# Side-chain replacements in a nanobody against a putative quinol monooxygenase

The starting design was a nanobody of 121 residues, modelled against a largely helical patch on a putative quinol monooxygenase from Phyllobacteriaceae. All structures and all effects on binding described here were computed by a prediction model rather than measured.

Target sequence: MTSTVGWFIQAEIRSGKLDALKDLISEMCARSRDNEPGTIAYEWLISADGTTGHLHERYADSDAALTHLASFGENFAERFMPLVGALNMSVYGSPSEALSRELADMEPVYFEKVDGFAR

Starting nanobody: QVQLVESGGGLVQAGGSLRLSCAASGFTGSIYGMHWYRQAPGKEREWVAAIYVSSGSTHYADSVKGRFTISRDNAKNTVYLQMNSLKPEDTAVYYCNVEVQKGKFDFEDYWGQGTQVTVSA

Residues are numbered sequentially along each chain, without an antibody numbering scheme. In the starting complex, CDR1 and CDR2 of the binder gathered around target E78. Binder Y32 hydrogen-bonded to its backbone and lay against both it and target P82, while binder S55 and S57 also made hydrogen bonds to E78. Binder Y52 rested on target E78 and R79, and binder H59 on R79.

In CDR3, binder E99, F105 and F107 covered the nonpolar target pair M81 and P82. Salt bridges joined binder K104 to target D105, and binder D109 to target R14 and K17. In the framework, binder E44 sat near the like charge of target D19. This design was the first reference, meaning the best design so far, from which each mutant was made and against which it was judged.

1. The first mutant was S55F/F105V/E108M. Binder S55 had hydrogen-bonded to target E78, F105 had rested on target M81, and E108 had grazed target R14. The predicted affinity trailed that of the reference by a wide margin. The mutant could not be placed reliably on the target and was discarded. Loss of a hydroxyl beside E78 or of a ring over M81 could have been responsible, but the effects were not separated.

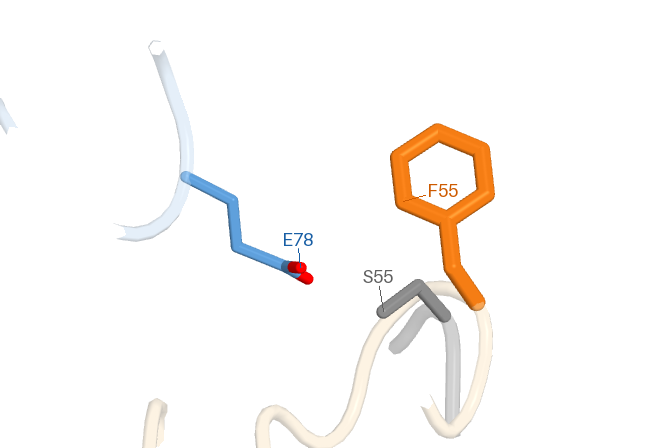
Binder S55F beside target E78, overlaid on the reference pose, with the old side chain gray, the new one orange and the target blue. In every panel, a dashed line is a polar contact in that particular model; the text goes by what most predictions agree on, which may be fewer bonds.

2. The replacement S30G removed a CDR1 side chain that had no lasting contact with the target. Relative to the reference, it made the predicted interaction stronger, and it was carried forward. The glycine made no lasting contact either, so contacts did not explain the gain. Glycine allows backbone angles that other residues disfavor, which may have helped the loop settle.

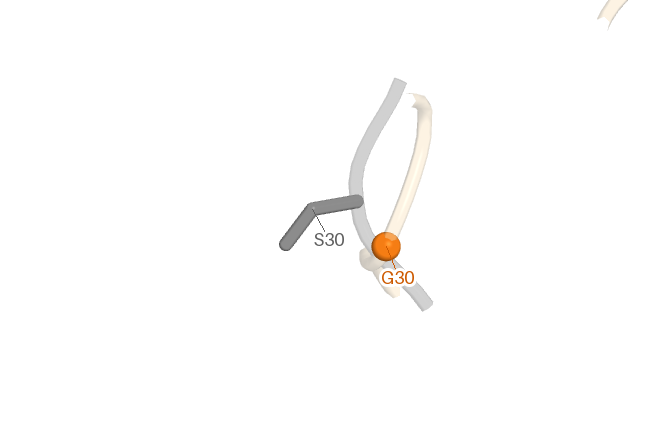
Binder S30G, with no target residue near enough to be drawn.

3. In Y32D/Y52I/K104F, the binder gave up the tyrosine lying on target E78 and P82, the tyrosine on target E78 and R79, and the lysine paired with target D105. Modelled binding was far worse than that of the reference, which was retained. No dependable pose emerged. Plausible causes included the loss of aromatic surface, a new negative charge near E78 and the broken salt bridge, though none could be singled out.

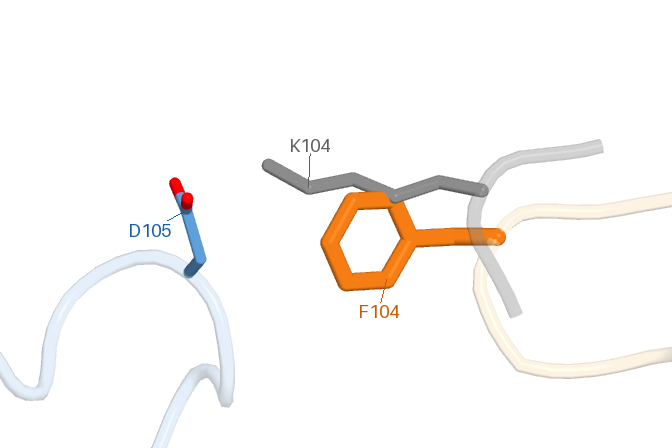
Binder K104F near target D105, overlaid on the reference pose.

4. The replacement Y52W enlarged the CDR2 ring that had rested on target E78 and R79. Computed affinity stood far below that of the reference, and the tyrosine was kept. The position of the mutant on the target was uncertain. Tryptophan remains aromatic but has a different outline and no hydroxyl, so the site appeared to require something more specific than a flat ring.

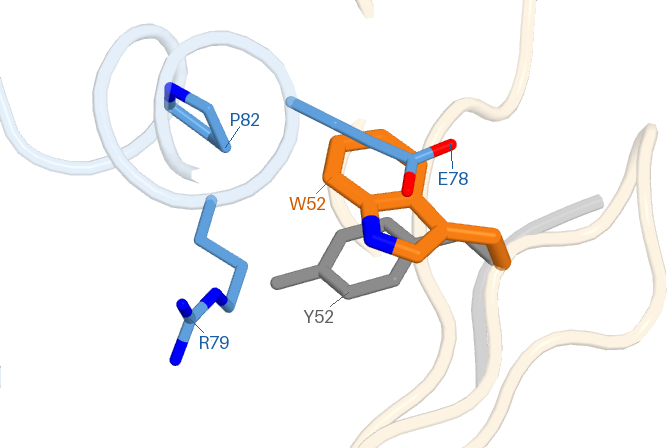
Binder Y52W among target E78, R79 and P82, overlaid on the reference pose.

5. The mutant G33A/G103S replaced glycines in CDR1 and CDR3, neither of which had been in steady touch with the target. Its predicted affinity exceeded that of the reference, and both replacements joined S30G in the new reference. The new side chains formed no persistent target contacts that would account for this. Replacing glycine restricts the backbone, so one or both may have steadied a loop in a useful shape.

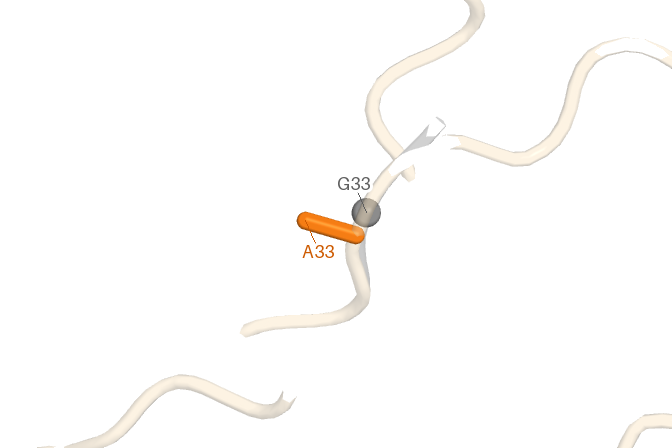
Binder G33A, with no target residue within drawing range.

6. The pair E99I/E108D altered CDR3. In the current reference, binder E99 formed a salt bridge with target K17 and leaned on P82, while binder E108 only brushed target R14. The pair made the predicted interaction neither appreciably stronger nor weaker, and it was not adopted. Binder I99 still leaned on P82 but lacked the salt bridge, and D108 still brushed R14. In the framework, binder W47 gained a hydrogen bond from its backbone to target D19 and contacts with A20 and D23, and binder E44 no longer lay near D19. These changes may have offset the lost charge pair.

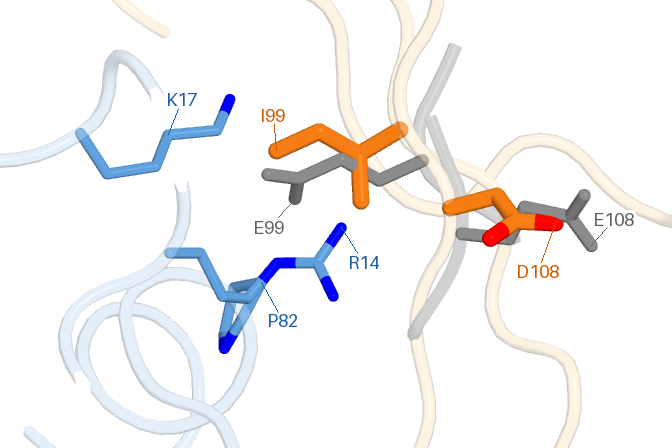
Binder E99I/E108D with target R14, K17 and P82.

7. In E99D/F105D, aspartate replaced both the binder glutamate that met target K17 and P82 and the phenylalanine that by now lay against target M81, L87 and M106. Binding was predicted to be far worse than that of the reference, and the mutant was set aside. It gave no trustworthy pose. Putting a carboxylate among nonpolar side chains is generally costly, which made F105D the likelier cause, although it was not tested alone.

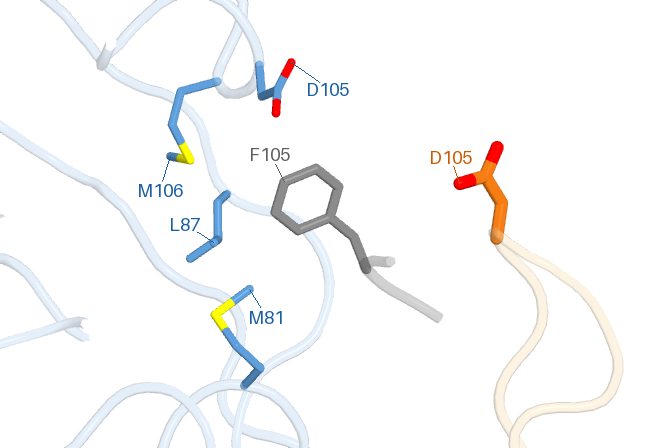
Binder F105D among target M81, L87, D105 and M106, overlaid on the reference pose.

8. The replacement D106N neutralized a CDR3 residue that had made no regular contact with the target. Expected affinity stood below that of the reference, so the aspartate stayed. The asparagine likewise made no regular contact, leaving the loss unexplained at the interface. An indirect effect on the neighboring binder residues F105 and F107 was one possibility.

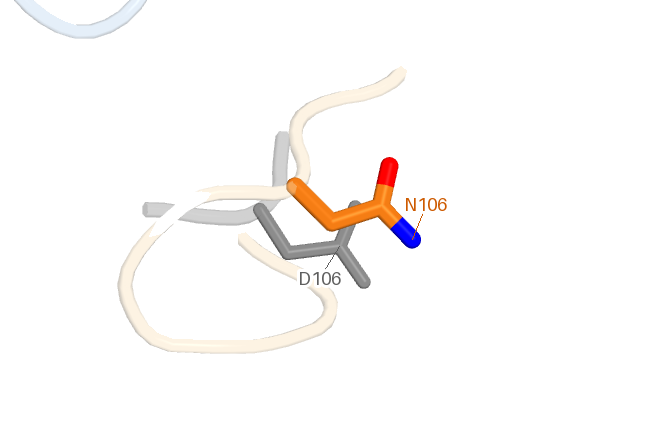
Binder D106N, with no target residue close enough to appear.

9. The mutant S54K/E99D/K102L shortened the binder glutamate that paired with target K17 and rested on P82, and changed S54 in CDR2 and K102 in CDR3, which had no stable target contacts. Its computed affinity exceeded that of the reference, and all three replacements were carried forward. Binder D99 kept the contacts of the glutamate, K54 just reached target E78, and L102 found no steady partner. Elsewhere, binder N97 gained a hydrogen bond to K17, binder W47 touched target A20 and bonded through its backbone to D19, and binder E44 was no longer close to D19. The shorter acid may have let the nanobody seat differently, but the gain could be credited only to the set.

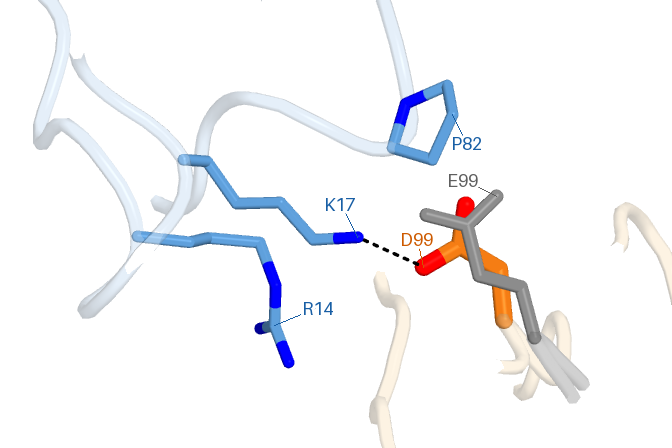
Binder E99D with target R14, K17 and P82.

10. The replacement Y32K removed the CDR1 tyrosine that had hydrogen-bonded to the backbone of target E78 and lain across E78 and P82. It made the modelled interaction much weaker than that of the reference and was rejected. No reliable arrangement of the complex was found. Although lysine is opposite in charge to E78, a flexible charged chain was apparently no substitute for a rigid ring bearing a hydroxyl.

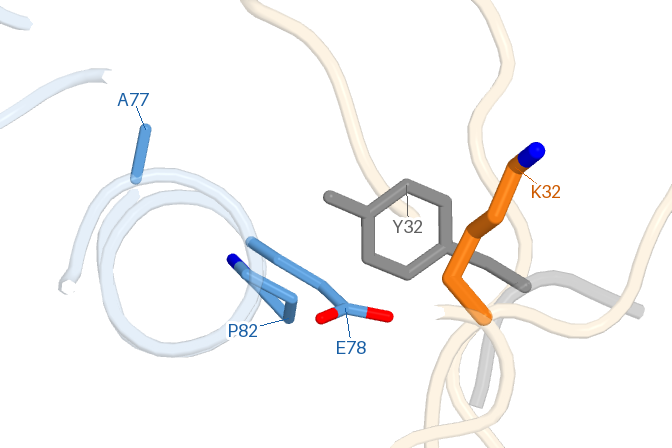
Binder Y32K with target A77, E78 and P82.

11. The replacement F107L changed a CDR3 residue whose ring had covered target M81 and P82 and whose backbone had hydrogen-bonded to target R14. Predicted binding was far worse than that of the reference, and phenylalanine was retained. Leucine kept the same partners, although the backbone hydrogen bond from binder W47 to target D19 disappeared. So modest a change in contacts hardly explained so large a loss. The broad ring may have fitted this surface more closely than a branched chain could.

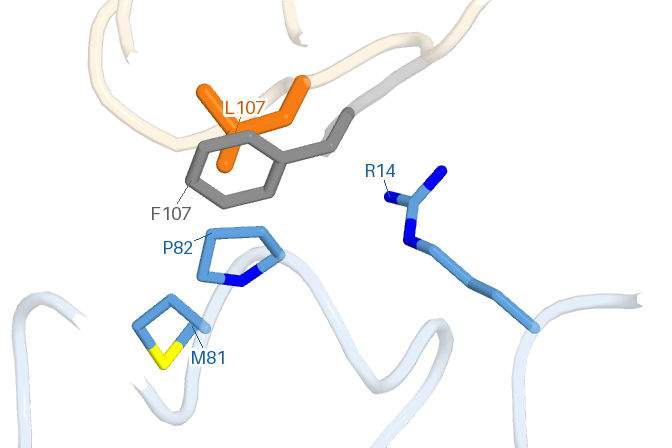
Binder F107L with target R14, M81 and P82.

12. The mutant F107S put a small polar residue at the same binder position, over target M81 and P82 and beside R14. Its predicted affinity stood far below that of the reference, which remained unchanged. The complex had no well-defined pose. Serine would leave the nonpolar patch largely uncovered, and together with the leucine result this suggested that both the size and the shape of phenylalanine mattered.

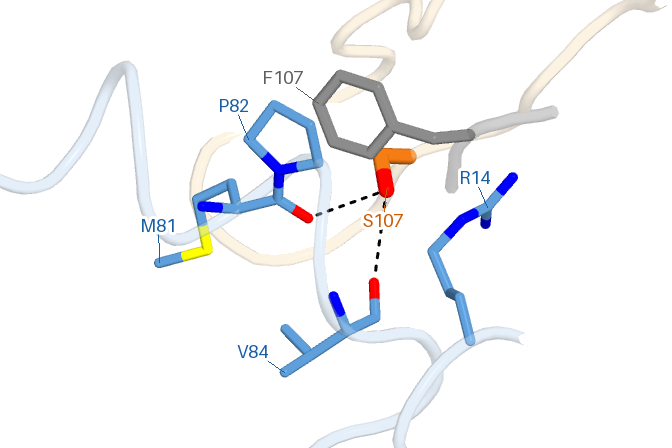
Binder F107S with target R14, M81, P82 and V84.

13. The replacement Y52R introduced a positive charge where the binder tyrosine had lain on target E78 and R79. The affinity computed for it trailed that of the reference badly, and it was dropped. Its contacts could not be assigned with confidence. Repulsion from R79 may have contributed, but since neutral tryptophan had also fared poorly, loss of the particular fit of tyrosine was the simpler inference.

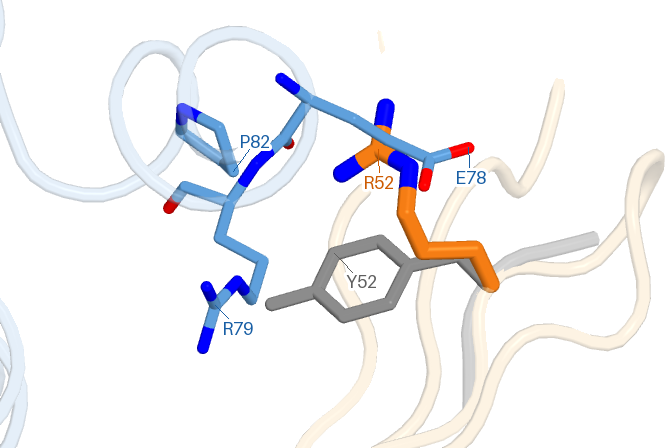
Binder Y52R among target E78, R79 and P82, overlaid on the reference pose.

14. The replacement D99T removed the binder carboxylate that had paired with target K17, at a position also resting on P82. Relative to the reference, it weakened the predicted interaction, and aspartate was kept. Threonine made no salt bridge and scarcely reached P82. Binder N97 lost its hydrogen bond to K17, and binder W47 lost its contacts with target D19 and A20. Isoleucine had earlier been tolerated here, alongside E108D, while still resting on P82, so the loss probably reflected packing and seating as well as charge.

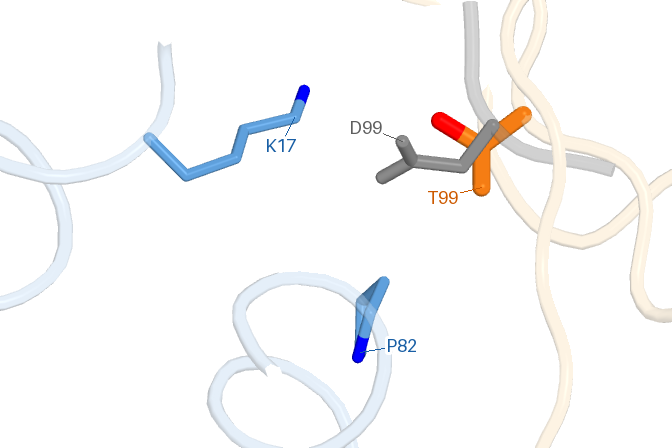
Binder D99T with target K17 and P82.

15. The mutant S55G/D99S/K104N changed the binder serine bonded to target E78, the aspartate that met target K17 and P82, and the lysine that lay along target D105 in a salt bridge. Binding was computed to be far worse than that of the reference, and none of the replacements was kept. No credible pose was obtained. Removing polar partners across the interface at once was probably too much, though the share of each remained unknown.

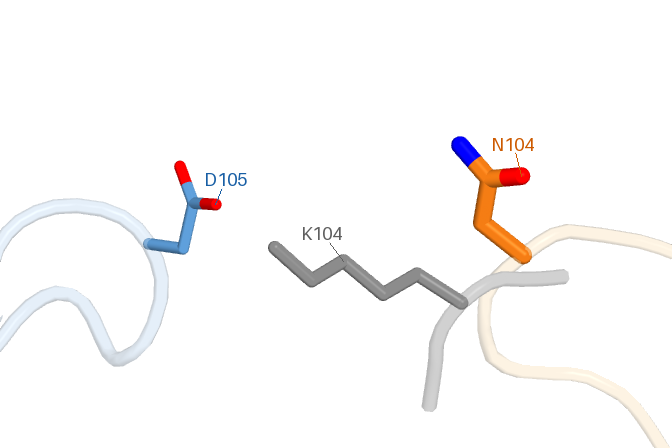
Binder K104N near target D105, overlaid on the reference pose.

16. The replacement S57N exchanged a CDR2 hydroxyl, hydrogen-bonded to target E78, for an amide. Modelled affinity stood far below that of the reference, so serine remained. The nanobody could no longer be positioned with confidence. Asparagine can also donate hydrogen bonds, but its greater length and bulk may not have suited the close grouping around E78.

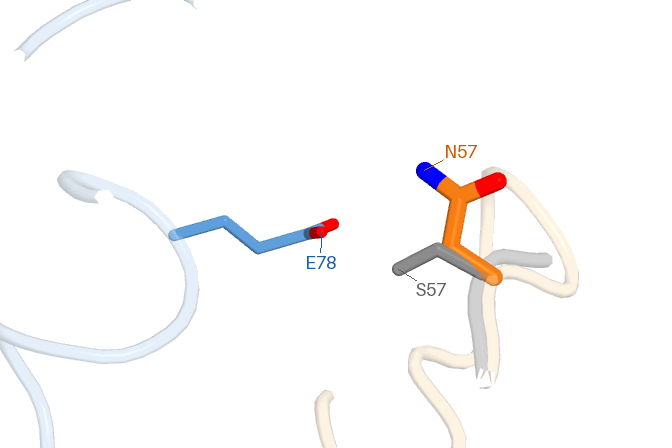
Binder S57N beside target E78, overlaid on the reference pose.

17. The mutant Y52F/F105V/F107Y altered three binder aromatics. Y52 had rested on target E78 and R79, F105 on target M81, D105 and M106, and F107 on target M81 and P82, with its backbone bonded to R14. The predicted affinity fell far short of that of the reference, which was retained. The pose was too uncertain to interpret. Removing a hydroxyl at binder position 52, shrinking 105 or adding a hydroxyl at 107 could each have disturbed the fit.

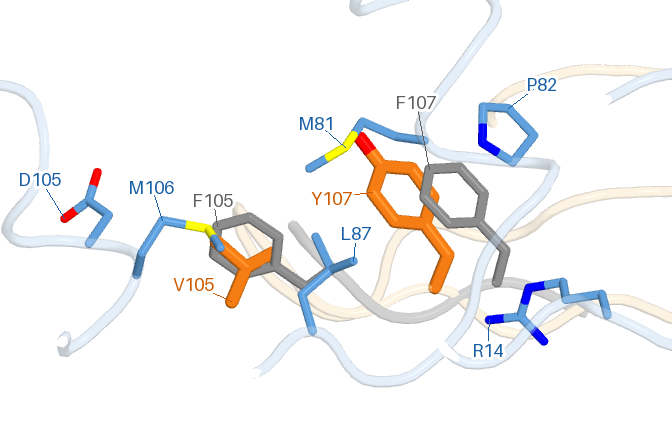
Binder F105V/F107Y among target R14, M81, P82, L87, D105 and M106, overlaid on the reference pose.

The best design overall was mutant 9, which carried S30G/G33A/S54K/E99D/K102L/G103S relative to the start. Its predicted binding was far better than that of the starting design, and its interface was modelled with confidence.

Final nanobody: QVQLVESGGGLVQAGGSLRLSCAASGFTGGIYAMHWYRQAPGKEREWVAAIYVKSGSTHYADSVKGRFTISRDNAKNTVYLQMNSLKPEDTAVYYCNVDVQLSKFDFEDYWGQGTQVTVSA

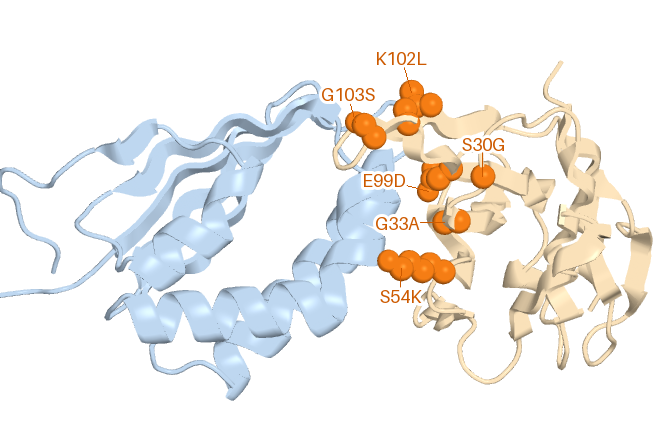
The whole final complex, with the target pale blue, the binder pale orange and the side chains that differ from the start shown as orange spheres.

Taken together, the predictions favored a binder that surrounded target E78 with tyrosines at positions 32 and 52 and small hydroxyl side chains at 55 and 57, and that covered the nonpolar surface around target M81 and P82 with phenylalanines at 105 and 107. They also favored complementary charges, with binder D99 facing target K17, binder K104 facing target D105 and binder D109 facing target R14. Single replacements supported the preferences at binder positions 32, 52, 57, 99 and 107, whereas 55, 104 and 105 were changed only in combinations. The role of D109 rested on modelled contacts alone, as did those of binder W47, H59, N97 and W111, the last lying against target G16.

The predictions disfavored resizing or charging the interface aromatics, lengthening binder S57, trading D99 for threonine and replacing D106 with its amide. The improvements they favored left the aromatic and hydroxyl contacts intact and changed loop positions with little direct contact, in one case together with a shorter acid opposite target K17.